The target was the UPF0235 protein A3E88_03555 from a Legionellales bacterium: MKSDLQLKIYLQPGAKKSEIVGKHGECVKIKVQSQPVDGKANEALINFLSEKFSIAKSSISITAGLKSRFKTICIKNCDEQCGIQIQKILNGEL

The starting binder was a nanobody: EVQLVESGGGVVQPGGSLRLSCVASRITVESNIMAWYRQTPGNQRDWLATIFNIALTGYADSVKGRFTVSRDNAKNTVYLQMNSLRPEDTALYYCRDVSNNYWGQGTLVTVSS

Folding the sequences together gives this model.
Amino acid sequence: MKSDLQLKIYLQPGAKKSEIVGKHGECVKIKVQSQPVDGKANEALINFLSEKFSIAKSSISITAGLKSRFKTICIKNCDEQCGIQIQKILNGEL
Amino acid sequence: EVQLVESGGGVVQPGGSLRLSCVASRITVESNIMAWYRQTPGNQRDWLATIFNIALTGYADSVKGRFTVSRDNAKNTVYLQMNSLRPEDTALYYCRDVSNNYWGQGTLVTVSS
């Protein structure tokens, strides 16, 4: 089954540690350890998500909000079970 | 018991749009993983879209870009907005509470010219 996930993020760069903070409106707030410049913050975000979700960086893209704190992420080839695991991580359950 | 009641199905021409609704009771749609499936006679139910409890949605490739899942927490309702409908979208559409594995009774969508 081929499927993509869409993840809505509110990104805060310049943090001491990268971490998932929690629900932030319709987004999840994520802090990343990076300089507060768009390219560095976006790169740090993709690296963090890849490590946190145990998925390849090539499966993760920013499809909207490249210059905004409000970002839309596409995670390719992530079926329903993959999505449930990611949701557990976002909830702090893993 | 969780109850899920789908509505909004009907007959529409190719290229048309419909919005399906799934009203839930005894659970809150905000805190549960909710999904849409569809089924044609003689086939298994096909997953279409999932809305998770935090910021995450998923779509099958067959509907990506055409269908959008959303929810209204005040009405305890999940929606499936279906655009650019095709004859192959004709099916019985089901809402599912994935967290508790409950199903609605379905609402029929017919796309014909």
């Amino acid at each position: 089954m081929k499927s993509d996930l869409q993840l809505k993020i509110y990104l805060q760069p310049g943090a001491k540690k990268s971490e998932i903070v929690g629900k932030h409106g319709e987004c999840v707030k994520i802090k990343v350890q990076s300089q507060p410049v768009d390219g560095k913050a976006n790169e740090a975000l993709i690296n963090f998500l890849s490590e946190k979700f145990s998925i390849a960086k090539s499966s993760i893209s920013i499809t909207a909000g490249l210059k905004s704190r409000f970002k839309t992420i596409c995670i390719k080839n992530c079926d329903e079970q993959c999505g449930i695991q990611i949701q557990k991580i976002l909830n702090g359950e893993l | 018991e969780v109850q899920l009641v789908e509505s909004g199905g009907g007959v529409v021409q190719p290229g048309g749009s419909l919005r399906l609704s799934c009203v839930a009771s005894r659970i809150t749609v905000e805190s549960n993983i909710m999904a849409w499936y569809r089924q044609t006679p003689g086939n298994q139910r096909d997953w279409l879209a999932t809305i998770f409890n935090i910021a995450l949605t998923g779509y099958a490739d067959s509907v990506k870009g055409r269908f959008t899942v959303s929810r209204d927490n005040a009405k305890n309702t999940v929606y499936l907005q279906m655009n650019s409908l095709r004859p192959e979208d004709t099916a019985l559409y089901y809402c599912r509470d994935v967290s508790n594995n409950y199903w609605g009774q379905g609402t029929l969508v017919t796309v014909s010219s």

The site combined the target's N-terminal stretch, M1 to K8, a neighbouring strand region with K23, C27 and V28, and a helix face running from E80 to N91. The binder's CDR2 loop did most of the gripping. Its A55, T57 and Y59 formed backbone hydrogen bonds with target K8, Q6 and D4, while F52 and L56 lay between strand and helix. In CDR1, E30 made a salt bridge with target K23.

Residues are numbered sequentially along each chain, not by an antibody scheme, and all replacements are in the binder. Every structure and outcome here was computed, with effects judged by comparing predicted interfaces, and nothing was measured.

Step 1, I54P, gave a predicted gain. The isoleucine had only grazed target V28, L90 and N91, whereas proline settled against V28. Binder N53 gained a backbone hydrogen bond to target N91, although binder T50 lost its bond to E80. Proline restricts the backbone and may have held the loop in a shape suited to the site. This variant became the working design.

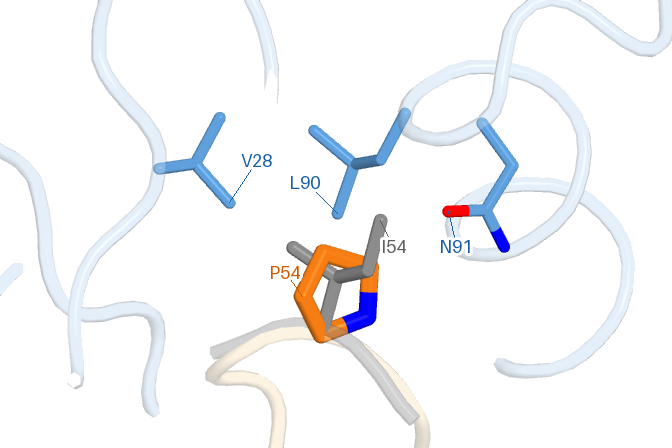
I54P beside target V28, L90 and N91, with the old side chain gray, the new one orange and target residues blue. Here and below, any dashes link polar atoms that lie close in one sampled model; the text follows the consensus of the predictions, so the two can differ.

Step 2, F52M, was strongly disfavored by the calculation. The phenylalanine had rested on G83, I84 and Q87 of the target helix, and with methionine the model could not place the binder reliably. Glycine leaves a hollow on a helix surface, which a flat, rigid ring probably covers better than a flexible chain.

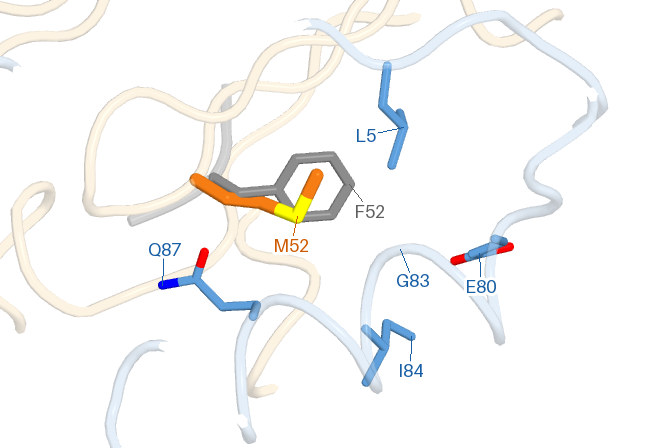
F52M with target L5, E80, G83, I84 and Q87.

In step 3, F52L/L56T/T57N/Y59T, predicted affinity decreased sharply. The binder shifted, and its L52 met target Q87 and N91 instead of G83 and I84. Binder T56 still reached target L5 and L7 but lost I86. Shrinking both central hydrophobic side chains may have loosened the fit, though the four replacements cannot be judged separately.

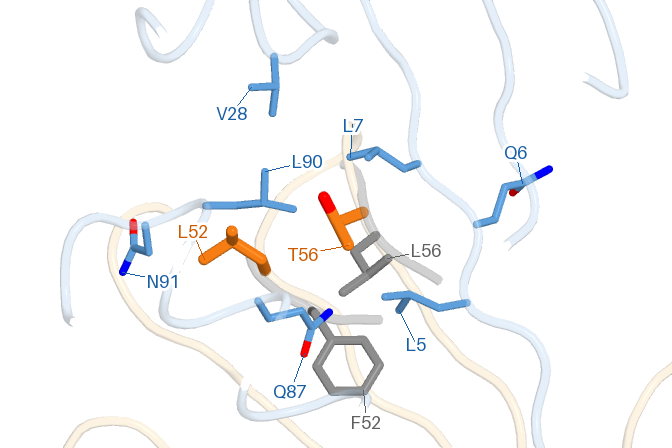
L56T and F52L with target L5, L7, V28, Q87, L90 and N91.

Step 4, I33Q/N53L/A55V/T57L, was far inferior by the score. No dependable pose emerged, so the new contacts are unknown. The replacements removed the binder isoleucine lying on target Q87 and altered three CDR2 residues that had made backbone hydrogen bonds to the target. Any of them could have contributed.

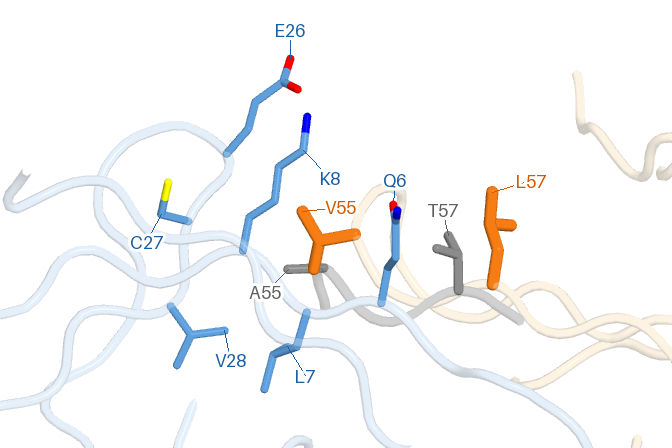
A55V and T57L with target Q6, L7, K8, C27 and V28.

Step 5, F52D/P54S/G58Y/Y59N, brought a large predicted loss. Here too the placement was uncertain. Plausible costs included a charge where the binder's ring had covered target G83 and I84, the removal of the proline, and a bulky tyrosine where glycine had sat near target S3, D4 and L5.

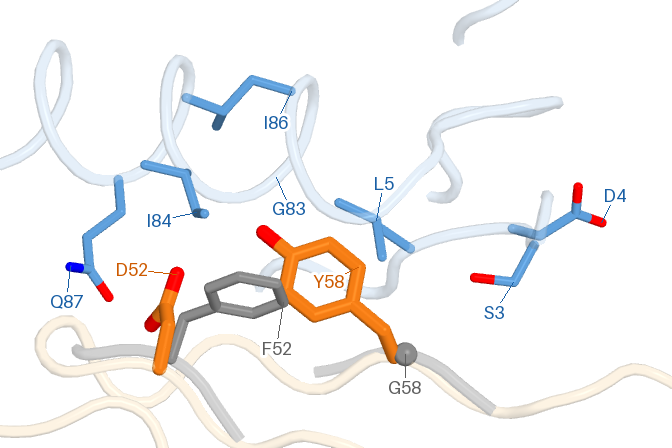
F52D and G58Y, laid onto the earlier pose, with target S3, D4, L5, G83, I84 and Q87.

Step 6, N32Y/N53T/T57L/S99R, was favored by the calculation. Binder T53 leaned on target Q87, replacing the asparagine's backbone bonds to the helix, and L57 kept the backbone bond to target Q6. Binder Y32 made no lasting contact, and R99 only brushed target Q87 and E93.

Unchanged binder residues also moved. F52 reached target M1, L56 reached L90, and P54 gave up V28 while gaining a backbone bond to K8. The benefit may have come from this reseating, but no single replacement can be credited. All four were carried into the working design.

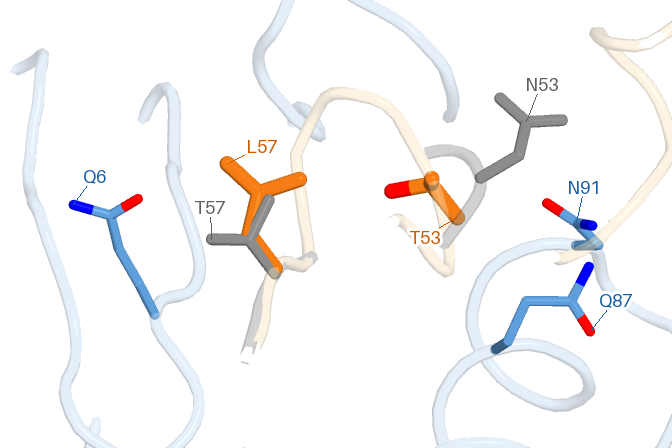
T57L and N53T with target Q6, Q87 and N91.

With step 7, F52Y/P54L/L57T/N100H, predicted affinity decreased steeply. The tyrosine kept most of the phenylalanine's contacts but missed target M1. Leucine at 54 lay on target V28, L90 and N91, without the proline's backbone bond to K8. Binder I33 and L56 also lost target I84 and L90, respectively, suggesting a subtly poorer fit around the loop.

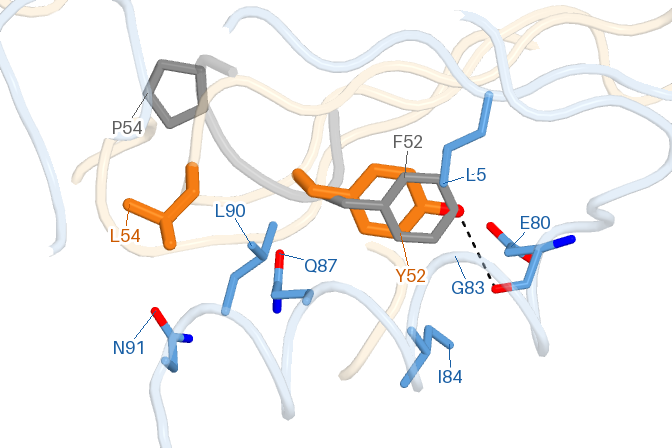
F52Y and P54L with target L5, G83, I84, Q87, L90 and N91.

Step 8, F52K, produced a large predicted loss. The binder's ring had by now been touching target M1, L5, G83, I84 and Q87, and lysine left the complex without a trustworthy pose. A flexible, charged chain probably suited this mostly nonpolar patch poorly, even with the target's acidic E80 nearby.

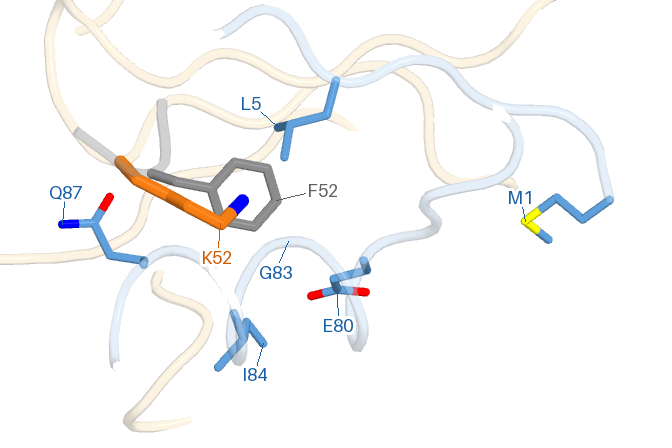
F52K with target M1, L5, E80, G83, I84 and Q87.

Step 9, L56P, was heavily disfavored by the calculation. The leucine had bridged the target's strand, at L5 and L7, and its helix, at I86, Q87 and L90. The variant could not be positioned with confidence. Proline lacks that reach and may also have distorted the backbone between two binder residues that bonded to the strand.

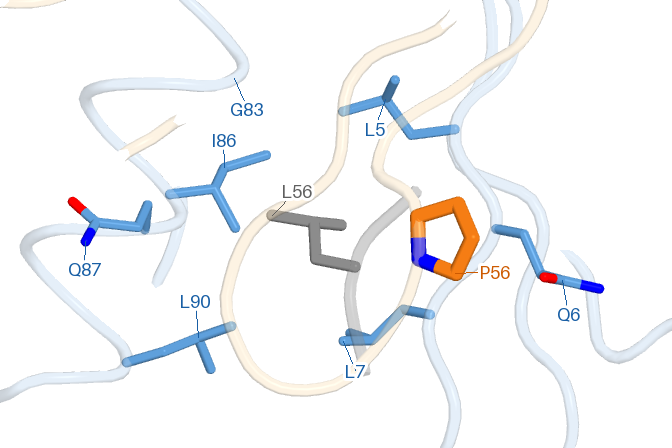
L56P, laid onto the earlier pose, with target L5, L7, I86, Q87 and L90.

For step 10, F52Y/L56I/L57H/V98N, the result was much inferior by the score. Binder Y52 gained hydrogen bonds to the backbone of target E80 and to Q87, and N98 also bonded to E80. However, Y52 missed target M1, I56 missed I86, and binder I33 came off the helix. The added polar contacts apparently did not make up for the lost packing.

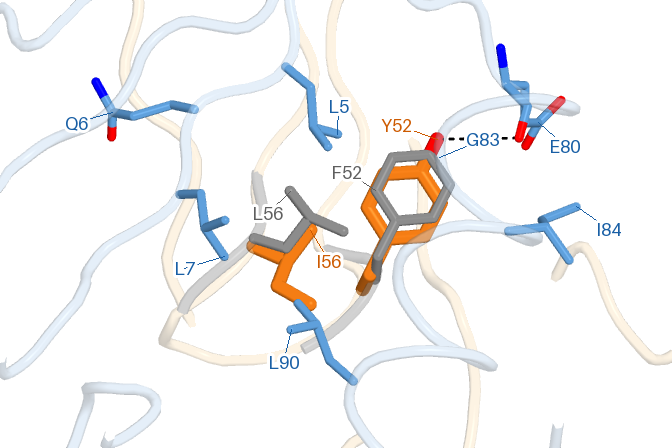
F52Y and L56I with target L5, L7, E80, G83, I84 and L90.

Step 11, F52Y/P54F/A55G/V98L, led to a large predicted loss. Binder F54 spread over target K23, V28 and L90 but lacked the proline's bond to K8. Glycine at 55 made backbone bonds to target K8 and E26, yet gave up the alanine's contact with C27. The tyrosine again missed target M1. The loop may have become too flexible, though the contacts single out no cause.

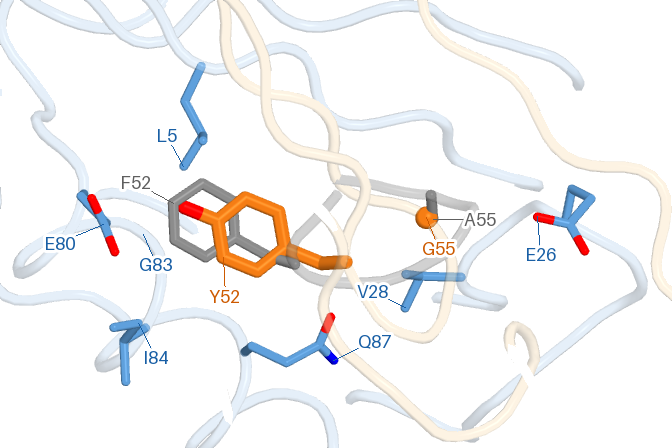
F52Y and A55G with target L5, E26, V28, G83, I84 and Q87.

Step 12, T50D, caused predicted affinity to decrease greatly. The threonine had only skimmed target M1, the aspartate made no persistent contact, and binder F52 lost M1. These small changes hardly explain the size of the effect. Since T50 had bonded to target E80 in the starting design, repulsion between the two acids is one possibility.

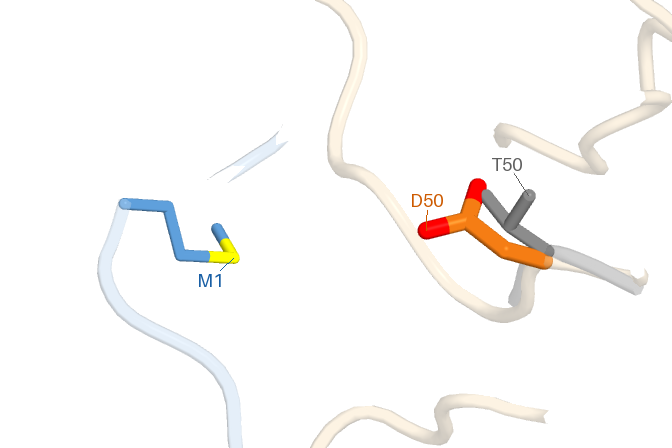
T50D with target M1.

Step 13, A55M, was strongly disfavored by the calculation. Methionine kept the backbone bond to target K8 and extended the alanine's C27 contact to K23, E26 and V28. Meanwhile, binder E30 lost its salt bridge with target K23, P54 its bond to K8, and F52 its contact with M1. The longer side chain seems to have made room for itself at its neighbours' expense.

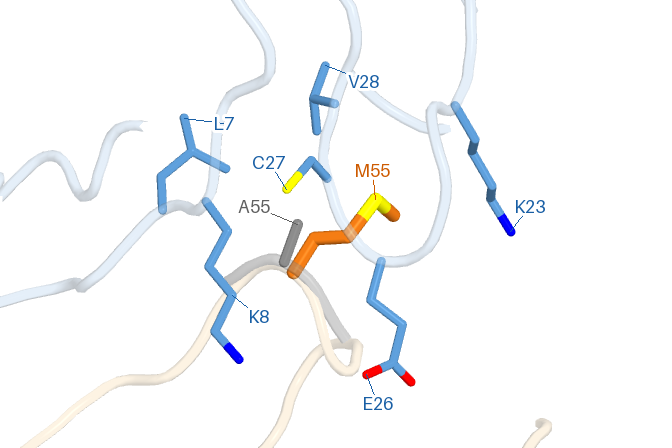
A55M with target K8, K23, E26, C27 and V28.

Step 14, E30D/F52Q/L57G/R99Y, proved far inferior by the score. The model found no convincing arrangement of the complex. The replacements shortened the acid that had reached target K23, made the side chain over G83 polar, and put a flexible glycine opposite Q6. Given the earlier single replacements at binder position 52, losing the ring may have been enough.

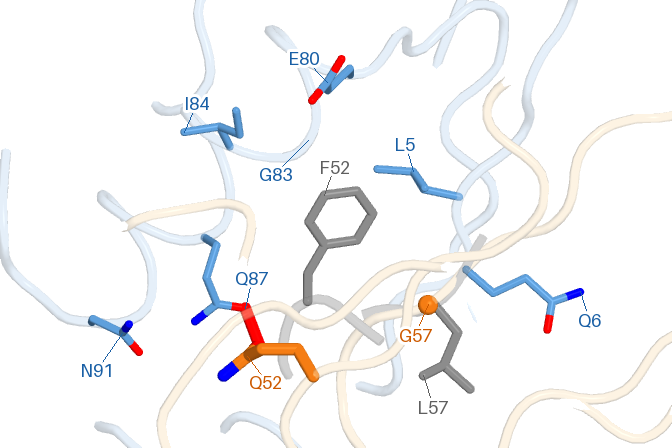
F52Q and L57G with target L5, Q6, G83, I84 and Q87.

Step 15, I33T, gave a predicted loss. The isoleucine had covered target I84 and Q87, whereas threonine made a hydrogen bond to Q87. Binder W47 and T50 gained bonds to target E80, but W47 and F52 left M1. Nonpolar cover of the helix appears to have been worth more here than the new hydrogen bonds.

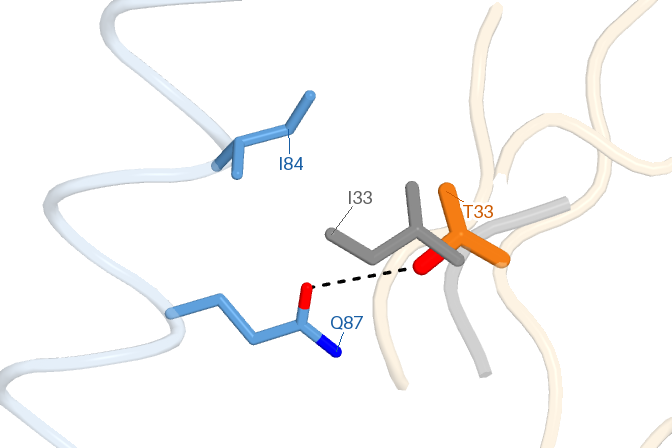
I33T with target I84 and Q87.

In step 16, T28I/S31D/P54V/R99N, predicted affinity decreased. The binder's new residues at 28, 31 and 99 made no sustained contact with the target. Valine at 54 only glanced off target Q87, L90 and N91, where proline had engaged K8 and E26. Losing the proline is a reasonable suspect, but it was not tested alone.

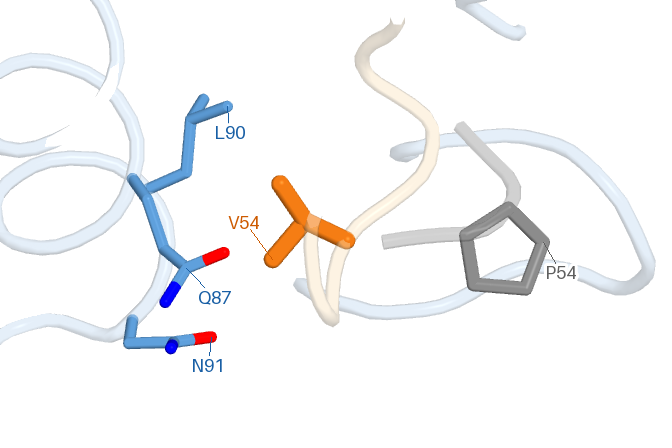
P54V, with the old binder laid onto the new pose, beside target Q87, L90 and N91.

Step 17, I33S/P54R/L56V/R99K, came with a large predicted loss. Binder R54 formed a salt bridge with target E26, but the bridge between binder E30 and target K23 disappeared. Serine at 33 no longer held the helix, and valine at 56 retained only target L5. Trimming those two hydrophobic side chains probably cost more than the new charge pair returned.

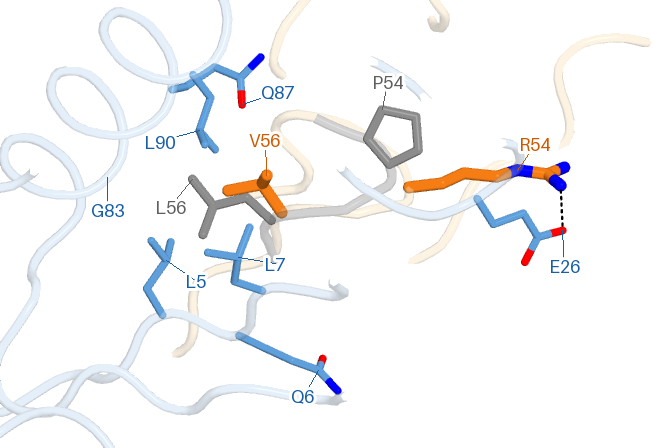
L56V and P54R with target L5, L7, E26, Q87 and L90.

Step 18, F52I/L57A/Y59L/R96K, was sharply disfavored by the calculation. Binder I52 kept target L5, G83 and Q87 but did not reach M1 or I84. Lysine at 96 lost the arginine's salt bridge with target E80, and binder E30 parted from K23. Even alanine at 57 preserved the backbone bond to target Q6, so the reduced packing and missing salt bridges are the likelier causes.

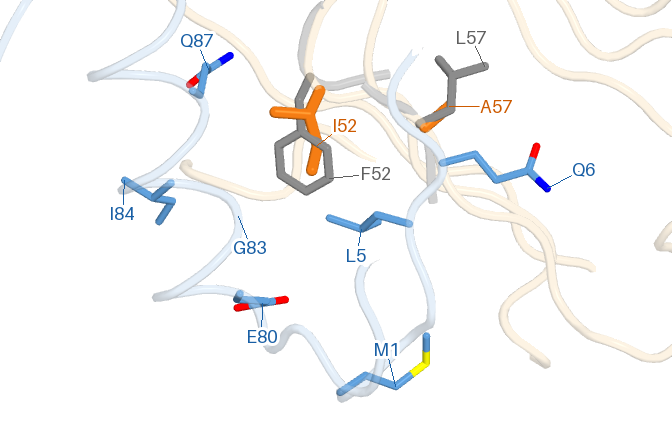
F52I and L57A with target M1, L5, Q6, G83, I84 and Q87.

Step 19, T50R/F52A/A55R/G58S, was greatly inferior by the score. It yielded no credible pose from which to read contacts. Alanine removed the binder's ring from the target helix, while arginine put a long, charged chain where a methyl group had met target C27. Both echoed earlier losses, though neither was isolated here.

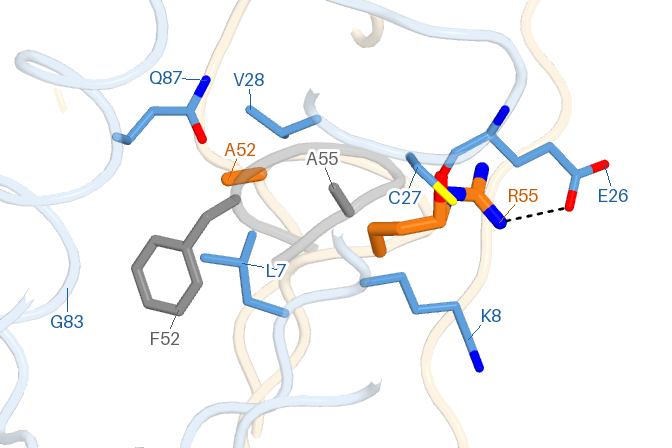
A55R and F52A with target K8, E26, C27, V28, G83 and Q87.

The best design overall was the one from step 6, carrying N32Y/N53T/I54P/T57L/S99R. It was far superior to the start by the score, and its interface was predicted with confidence: EVQLVESGGGVVQPGGSLRLSCVASRITVESYIMAWYRQTPGNQRDWLATIFTPALLGYADSVKGRFTVSRDNAKNTVYLQMNSLRPEDTALYYCRDVRNNYWGQGTLVTVSS

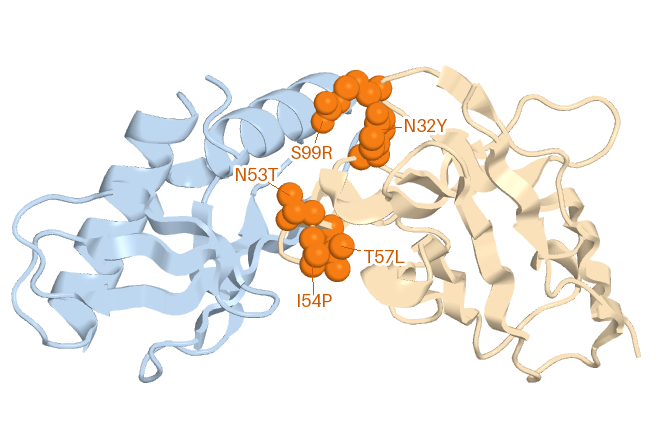
The final complex, with the target pale blue, the binder pale orange and side chains that differ from the start as orange spheres.

For this target, the predictions favor a CDR2 loop that pairs its backbone with the target's strand while filling the space beside the helix with nonpolar side chains. Binder F52 covers target G83 and I84, and every variant without it scored far lower, although tyrosine was tried only in combinations. Leucine at 56 spans strand and helix, and isoleucine at 33 adds cover over target I84 and Q87. Proline is preferred at 54 and a small alanine at 55. Position 57 bonds to target Q6 through its backbone, and several side chains preserved that bond.

At the edges, the favored design pairs binder E30 with target K23 and binder R96 with target E80, though neither pair was tested alone. The calculations argue against charged or flexible side chains at 52, an acid at 50, bulk at 55 and proline at 56. They also argue against trading the central nonpolar packing for extra hydrogen bonds or salt bridges.